Sequence changes in a nanobody modelled against Tindallia acylphosphatase

The starting design was a 121-residue nanobody (VHH), modelled with its CDR3 loop lying along a strand of an acylphosphatase from Tindallia. All structures and all gains or losses in binding were computed, and none was checked by experiment.

Target sequence: MPALHMIVRGTVQGVAFRYSTRERALDLNLEGWVRNRKDGSVEIFVQGDKEQVNLMKSWVKTGPSQAVIEDLTVSPQKRDESIHGFIVRATC

Starting nanobody: QVQLVESGGGLVQAGGSLRLSCAASGFTGSIAYMAWYRQAPGKEREWVAAIRVDDGYTRYADSVKGRFTISRDNAKNTVYLQMNSLKPEDTAVYYCNVFADVTEYRSRSYWGQGTQVTVSA

Folding the sequences together gives this model.
Amino acid sequence: MPALHMIVRGTVQGVAFRYSTRERALDLNLEGWVRNRKDGSVEIFVQGDKEQVNLMKSWVKTGPSQAVIEDLTVSPQKRDESIHGFIVRATC
Amino acid sequence: QVQLVESGGGLVQAGGSLRLSCAASGFTGSIAYMAWYRQAPGKEREWVAAIRVDDGYTRYADSVKGRFTISRDNAKNTVYLQMNSLKPEDTAVYYCNVFADVTEYRSRSYWGQGTQVTVSA
């Protein structure tokens, strides 16, 4: 099952991005995490069924209504077998 | 080279209407959505409306719902904003925004130069 790492830049913190990301990932039965970064970006790791991972990537391009997304970088990753569920991680 | 050219701004009395256009050209990757933003003097840029290219799904900021309509001409890569029942608080520079793929692994926003909309009381 594929895994993606995503960095979202723009006005993306303080607009419920992390909460919305977790809700959408759970609706899609995806595992992973989301966190704010100190540089103002949002970082997402997601893994699961190929079709659902692609739907998640598409959702991230639009985000919640208050977000202004200016840049998205996507990197394929190896699945992390230690991750279960979808959580919000601490800001780093 | 990517170009976004806005037009249709101007001065209008409260209650009036304007139609903004944004012609998009030079994109080599898929466009995910087209949108309008606005920025009033001394305020942060705010999202107004967006249209998703794949299925035409539209979204609006609460402040403009029922008054503004976003639409798109696929053949011309042109997005429009029909603004009705304009209020003085709609006064701003309106920016066209296109979020598009650059590579399989990168997407980014492109911005126009903006068009001024002024709504007098």

Residues are numbered sequentially along each chain, not by an antibody scheme. The nanobody's Tyr105, Ser107 and Ser109 formed backbone hydrogen bonds with the target's Val74, Leu72 and Glu70, respectively, as neighbouring strands do in a sheet. Its Phe99 lay against target Lys61, Ile69, Glu70 and Asp71, while Asp101 and Arg106 made salt bridges to Lys61 and Asp71. Outside CDR3, Tyr33 in CDR1 touched target Thr62, and framework Tyr37 touched Val68. Each mutant was compared with the parent sequence, meaning the best design up to that point.

The R106H/S107K mutant ranked far lower than the parent sequence. It could not be placed reliably on the target. Histidine, shorter and mostly uncharged, is a poor substitute for Arg106 opposite target Asp71, and lysine added bulk where Ser107 had paired with Leu72. Either change may have been responsible.

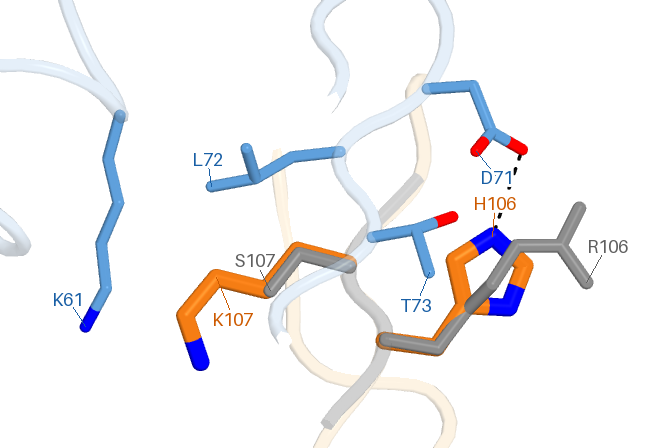
R106H/S107K near target Lys61, Asp71, Leu72 and Thr73, with old side chains in gray, new ones in orange and target residues in blue. The close-ups each come from a single predicted structure, whose polar contacts are dashed; only those that persist from model to model count as bonds in the text.

Predicted binding was weaker for D101Q/S107A, which also lacked a dependable pose. Glutamine removed the charge that Asp101 had offered to target Lys61. Alanine could in principle keep the backbone bond to Leu72, but the two effects were not separated.

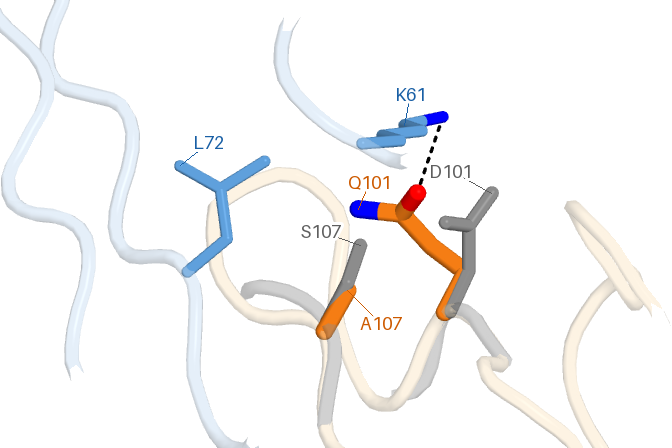
D101Q/S107A with target Lys61 and Leu72.

F99Y/R106G is expected to hurt binding greatly. No trustworthy complex emerged. Tyrosine added a hydroxyl to a ring that had rested against several target residues, possibly crowding them, while glycine gave up the salt bridge to Asp71 and made CDR3 more flexible.

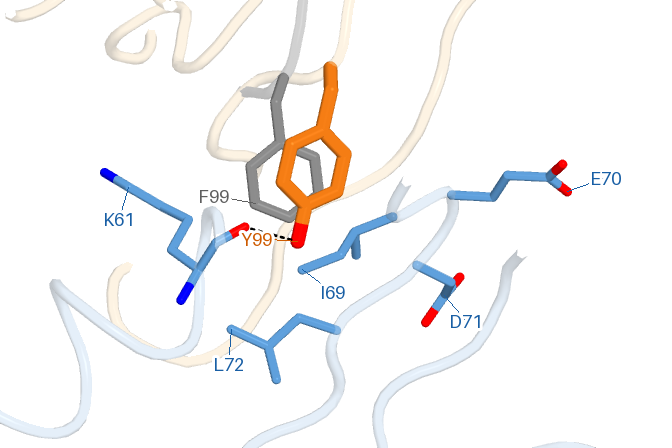
F99Y with target Lys61 and Ile69 through Leu72.

F99Y/R106Q/S109R ranked far worse. Its position on the target was unresolved. Arginine at 109 might have complemented target Glu70, but any such benefit did not rescue a mutant that again altered the Phe99 ring and removed the charge facing Asp71.

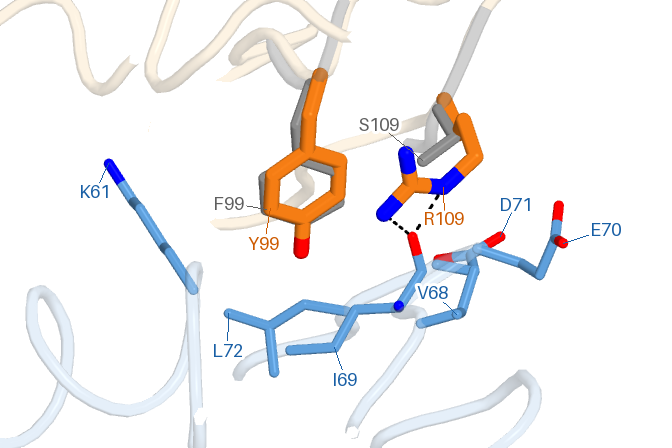
F99Y and S109R with target Lys61 and Val68 through Leu72.

Y33S/D101P left predicted binding about the same. Tyr33 had touched target Thr62 and Asp101 had paired with Lys61, whereas neither replacement made a lasting contact. Both interactions therefore seemed dispensable, and loss of charge alone was an unlikely explanation for the D101Q/S107A result.

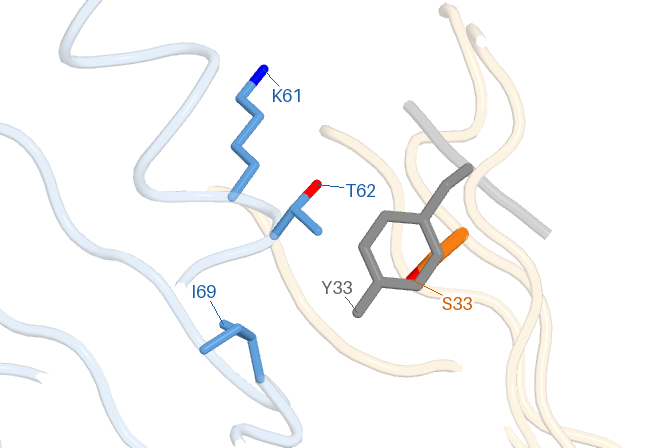
Y33S with target Lys61, Thr62 and Ile69.

Y33Q/S109M ranked far higher and became the parent sequence. Gln33 gave up the tyrosine's contact with target Thr62. Met109 kept the backbone pairing and packing with Glu70 but lost the serine's hydrogen bond to the Ile69 backbone. These losses did not explain the gain, which could not be assigned to either change.

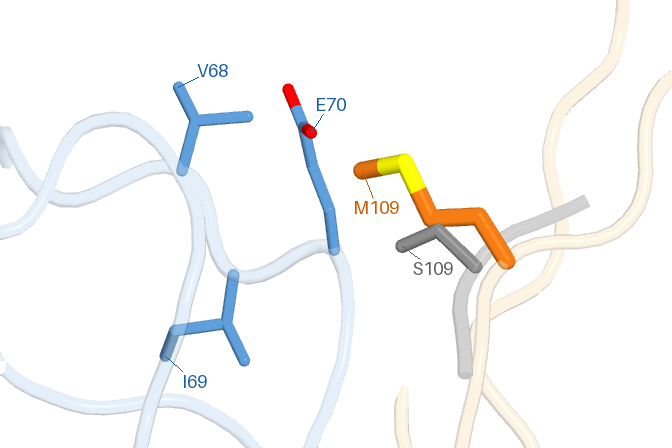
S109M with target Val68, Ile69 and Glu70.

For S107Q/R108K, predicted binding was much weaker. The model settled on no clear arrangement. Arg108 had only grazed target Glu70 and Asp71, and lysine preserved its charge, so suspicion fell more on the larger side chain at 107, where the backbone had paired with Leu72.

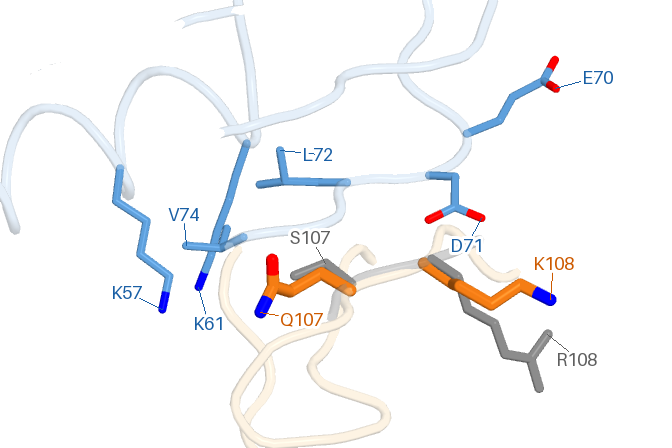
S107Q/R108K with target Lys57, Lys61, Glu70, Asp71, Leu72 and Val74.

A32L/T103N is expected to help, and both changes were carried forward. In CDR1, Ala32 had scarcely reached target Lys61 and Thr62, whereas Leu32 packed against Lys61, whose long hydrocarbon stem can suit a nonpolar neighbour. Position 103 in CDR3 made no persistent contact before or after, and Phe99 lost its packing on Asp71. Leucine was the likelier contributor, although it was not tested alone.

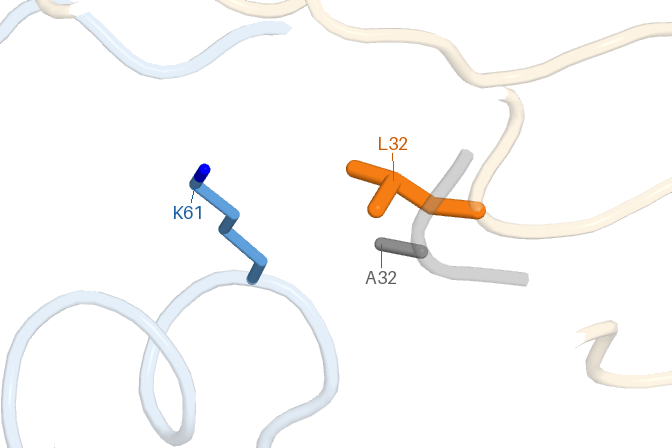
A32L with target Lys61.

The R52L/Y105N/R106Y mutant ranked far worse. In CDR2, Leu52 lost the contact that arginine had made with target Thr62. Asn105 retained its backbone bond and packing with Val74 but no longer reached Pro76. Tyr106 packed on Asp71 and hydrogen-bonded to it, a neutral interaction that may have been an inadequate replacement for the salt bridge.

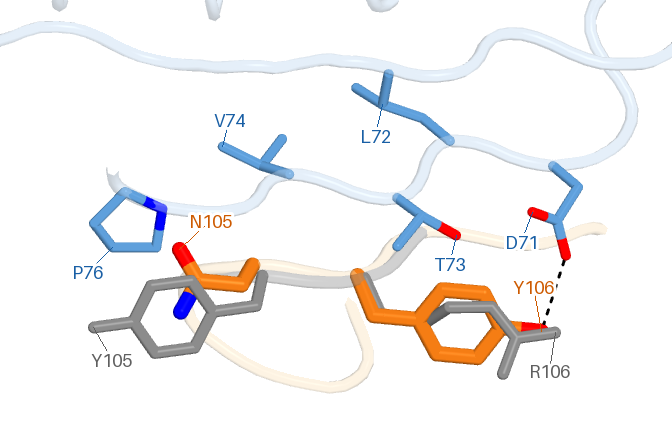
Y105N and R106Y with target Asp71 through Val74 and Pro76.

Predicted binding was much stronger with E104L/R108T/M109S, which became the parent sequence. Leu104 kept the backbone hydrogen bond that glutamate had made to target Lys57. Thr108 hydrogen-bonded to Asp71, which arginine had only brushed, and the restored Ser109 added a hydrogen bond to the Glu70 backbone while keeping the existing pairing. Elsewhere in the nanobody, Tyr37 gained a hydrogen bond and packing with Glu70, Trp47 met Val68, and Arg59 lost its bond to the Ser65 backbone. Short hydroxyl side chains may have fitted the acidic strand more closely, but no change was isolated.

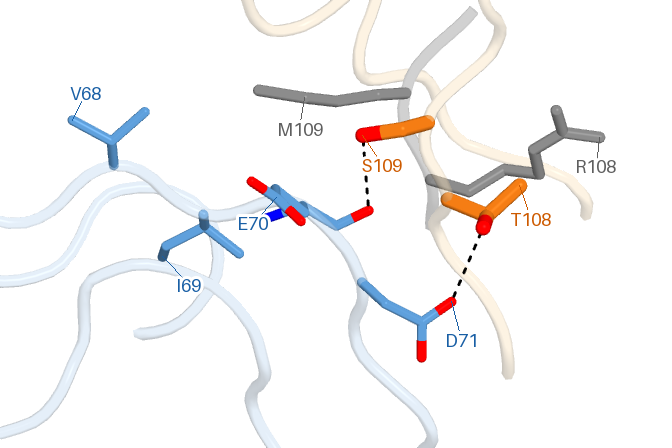
R108T and M109S with target Val68 through Asp71.

Q33Y/R52E ranked much lower. Its pose was uncertain. The change at 33 returned a bulky ring where glutamine had lightly touched target Val68 and Ile69, and the change at 52 reversed the charge of a residue resting on Thr62. Which mattered more was unclear.

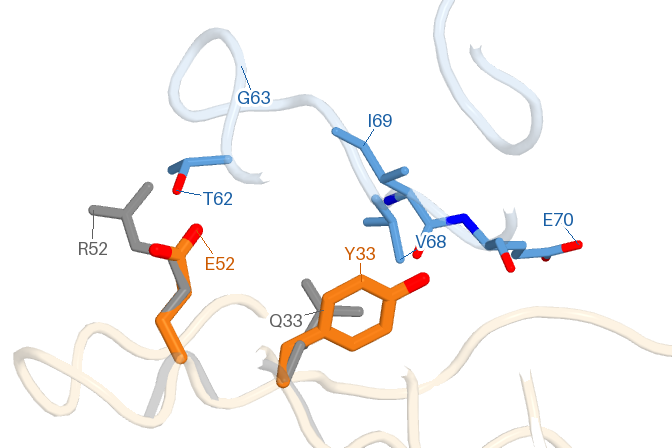
Q33Y/R52E laid onto the parent's pose, with target Thr62, Gly63, Val68, Ile69 and Glu70.

R106P/S107A is expected to hurt binding severely. Pro106 packed on target Leu72 and Thr73 but lost the salt bridge to Asp71. Ala107 kept its backbone bond to Leu72, yet the nanobody's Tyr105 lost its backbone bond to Val74 and its contact with Pro76. Proline restricts the backbone and may have distorted the paired strand. New contacts from Gln33 and Ala50 to target Val68, and from Tyr57 to Gln66, did not compensate.

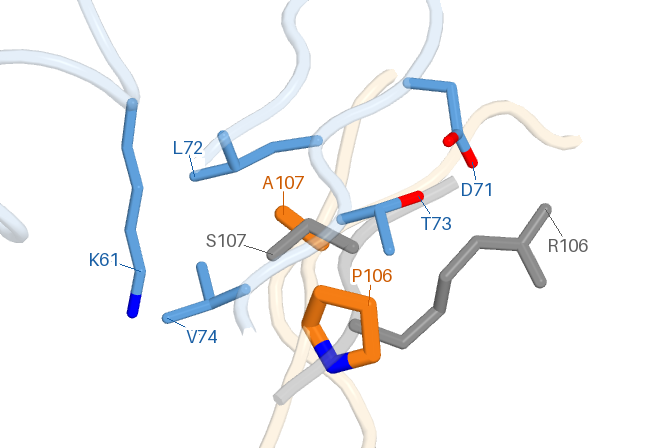
R106P/S107A with target Lys61 and Asp71 through Val74.

D101E/Y105N ranked about level with the parent sequence, which was retained. Glu101 preserved the salt bridge to target Lys61, and Asn105 held Val74 while giving up Pro76. The nanobody's Gln33 gained a hydrogen bond to the Ile69 backbone, and its Arg59 touched Gln66. The ring at 105 thus appeared optional, pointing to positions 52 or 106 as the source of the R52L/Y105N/R106Y loss.

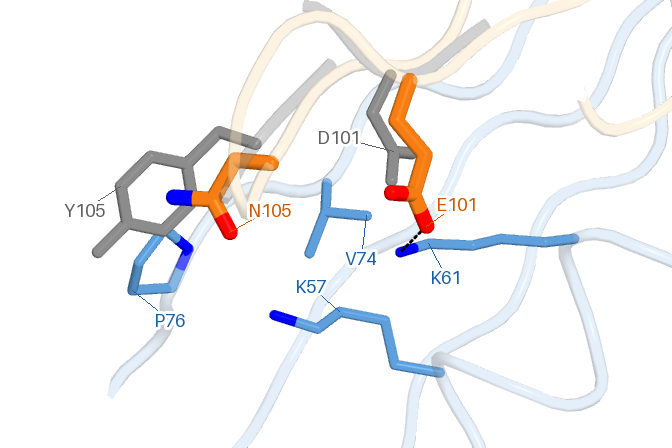
D101E/Y105N with target Lys57, Lys61, Val74 and Pro76.

With L32Y/D54G/F99D, predicted binding was far weaker. No reliable pose was found. Aspartate at 99 replaced a ring packed on target Ile69, Glu70 and Asp71 with a charge likely to repel the two acids. The mutant also enlarged the residue against Lys61 and removed CDR2 Asp54, which had only skimmed Thr62.

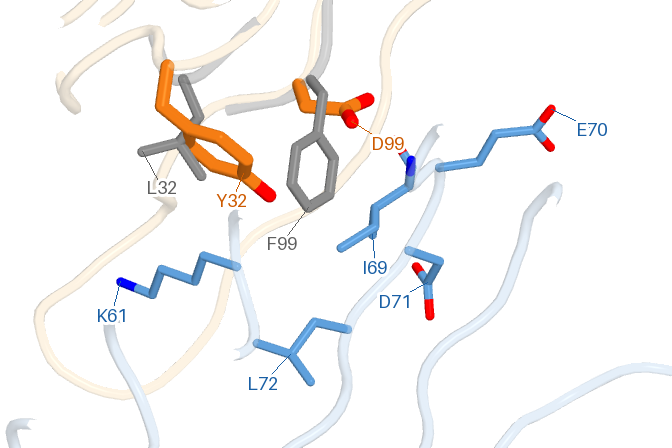
L32Y and F99D laid onto the parent's pose, with target Lys61 and Ile69 through Leu72.

Q33S/F99G/Y105F ranked far lower. It too had no well-defined placement. Ser33 had been tolerated earlier, and Phe105 kept a ring for target Val74 and Pro76, so the most plausible cause was glycine removing the Phe99 packing against the strand.

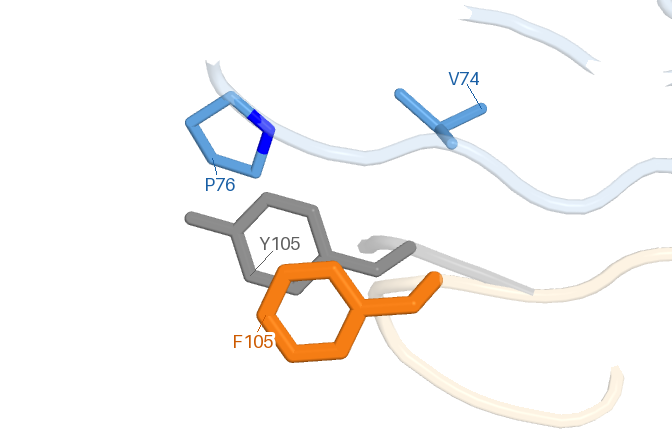
Y105F with target Val74 and Pro76.

L32Y/S109D ranked worse. Tyr32 kept the packing on target Lys61 and added a hydrogen bond to it. Asp109 retained the backbone pairing but lost serine's additional bond and placed a negative charge beside Glu70, probably an unfavorable match. The nanobody's Tyr37 and Arg106 lost packing on Glu70 and Thr73, respectively, while Tyr57 and Arg59 gained contacts with Gln66, and Phe99 with Lys61.

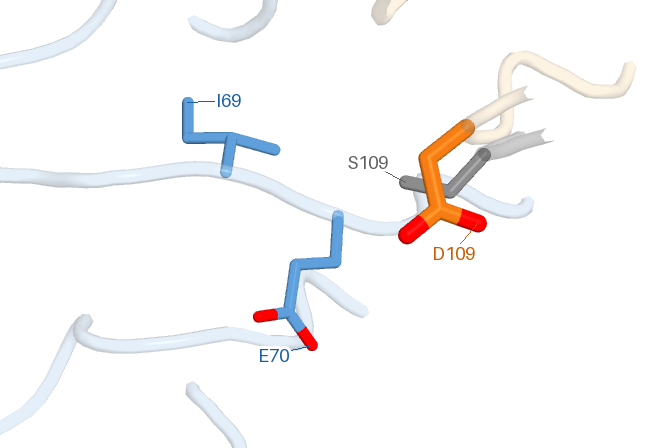
S109D with target Ile69 and Glu70.

The best design overall came from the E104L/R108T/M109S mutant and differed from the start by A32L/Y33Q/T103N/E104L/R108T. It ranked far higher than the starting design, and its interface was predicted with confidence.

Final nanobody: QVQLVESGGGLVQAGGSLRLSCAASGFTGSILQMAWYRQAPGKEREWVAAIRVDDGYTRYADSVKGRFTISRDNAKNTVYLQMNSLKPEDTAVYYCNVFADVNLYRSTSYWGQGTQVTVSA

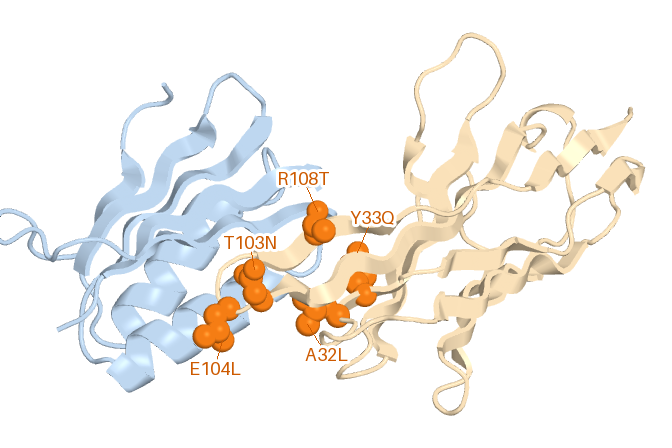
The final complex, with the target in pale blue, the nanobody in pale orange and side chains that differ from the start as orange spheres.

Overall, the predictions favored a CDR3 whose backbone at 105, 107 and 109 paired with target Val74, Leu72 and Glu70. The preferred side chains were phenylalanine at 99 against Ile69 through Asp71, arginine at 106 opposite Asp71, serine at 107, and short hydroxyl residues at 108 and 109 beside Asp71 and Glu70. Around this core, the favored design placed Leu32 on target Lys61, Arg52 on Thr62, and framework Tyr37 and Trp47 on Glu70 and Val68. Side chains at 33, 101 and 105 appeared more forgiving. Because changes always came in groups, these preferences were inferences, but the predictions argued against replacing Phe99, Arg106, Ser107 or Arg52, putting proline in the paired strand, or bringing acidic side chains close to target Glu70 and Asp71.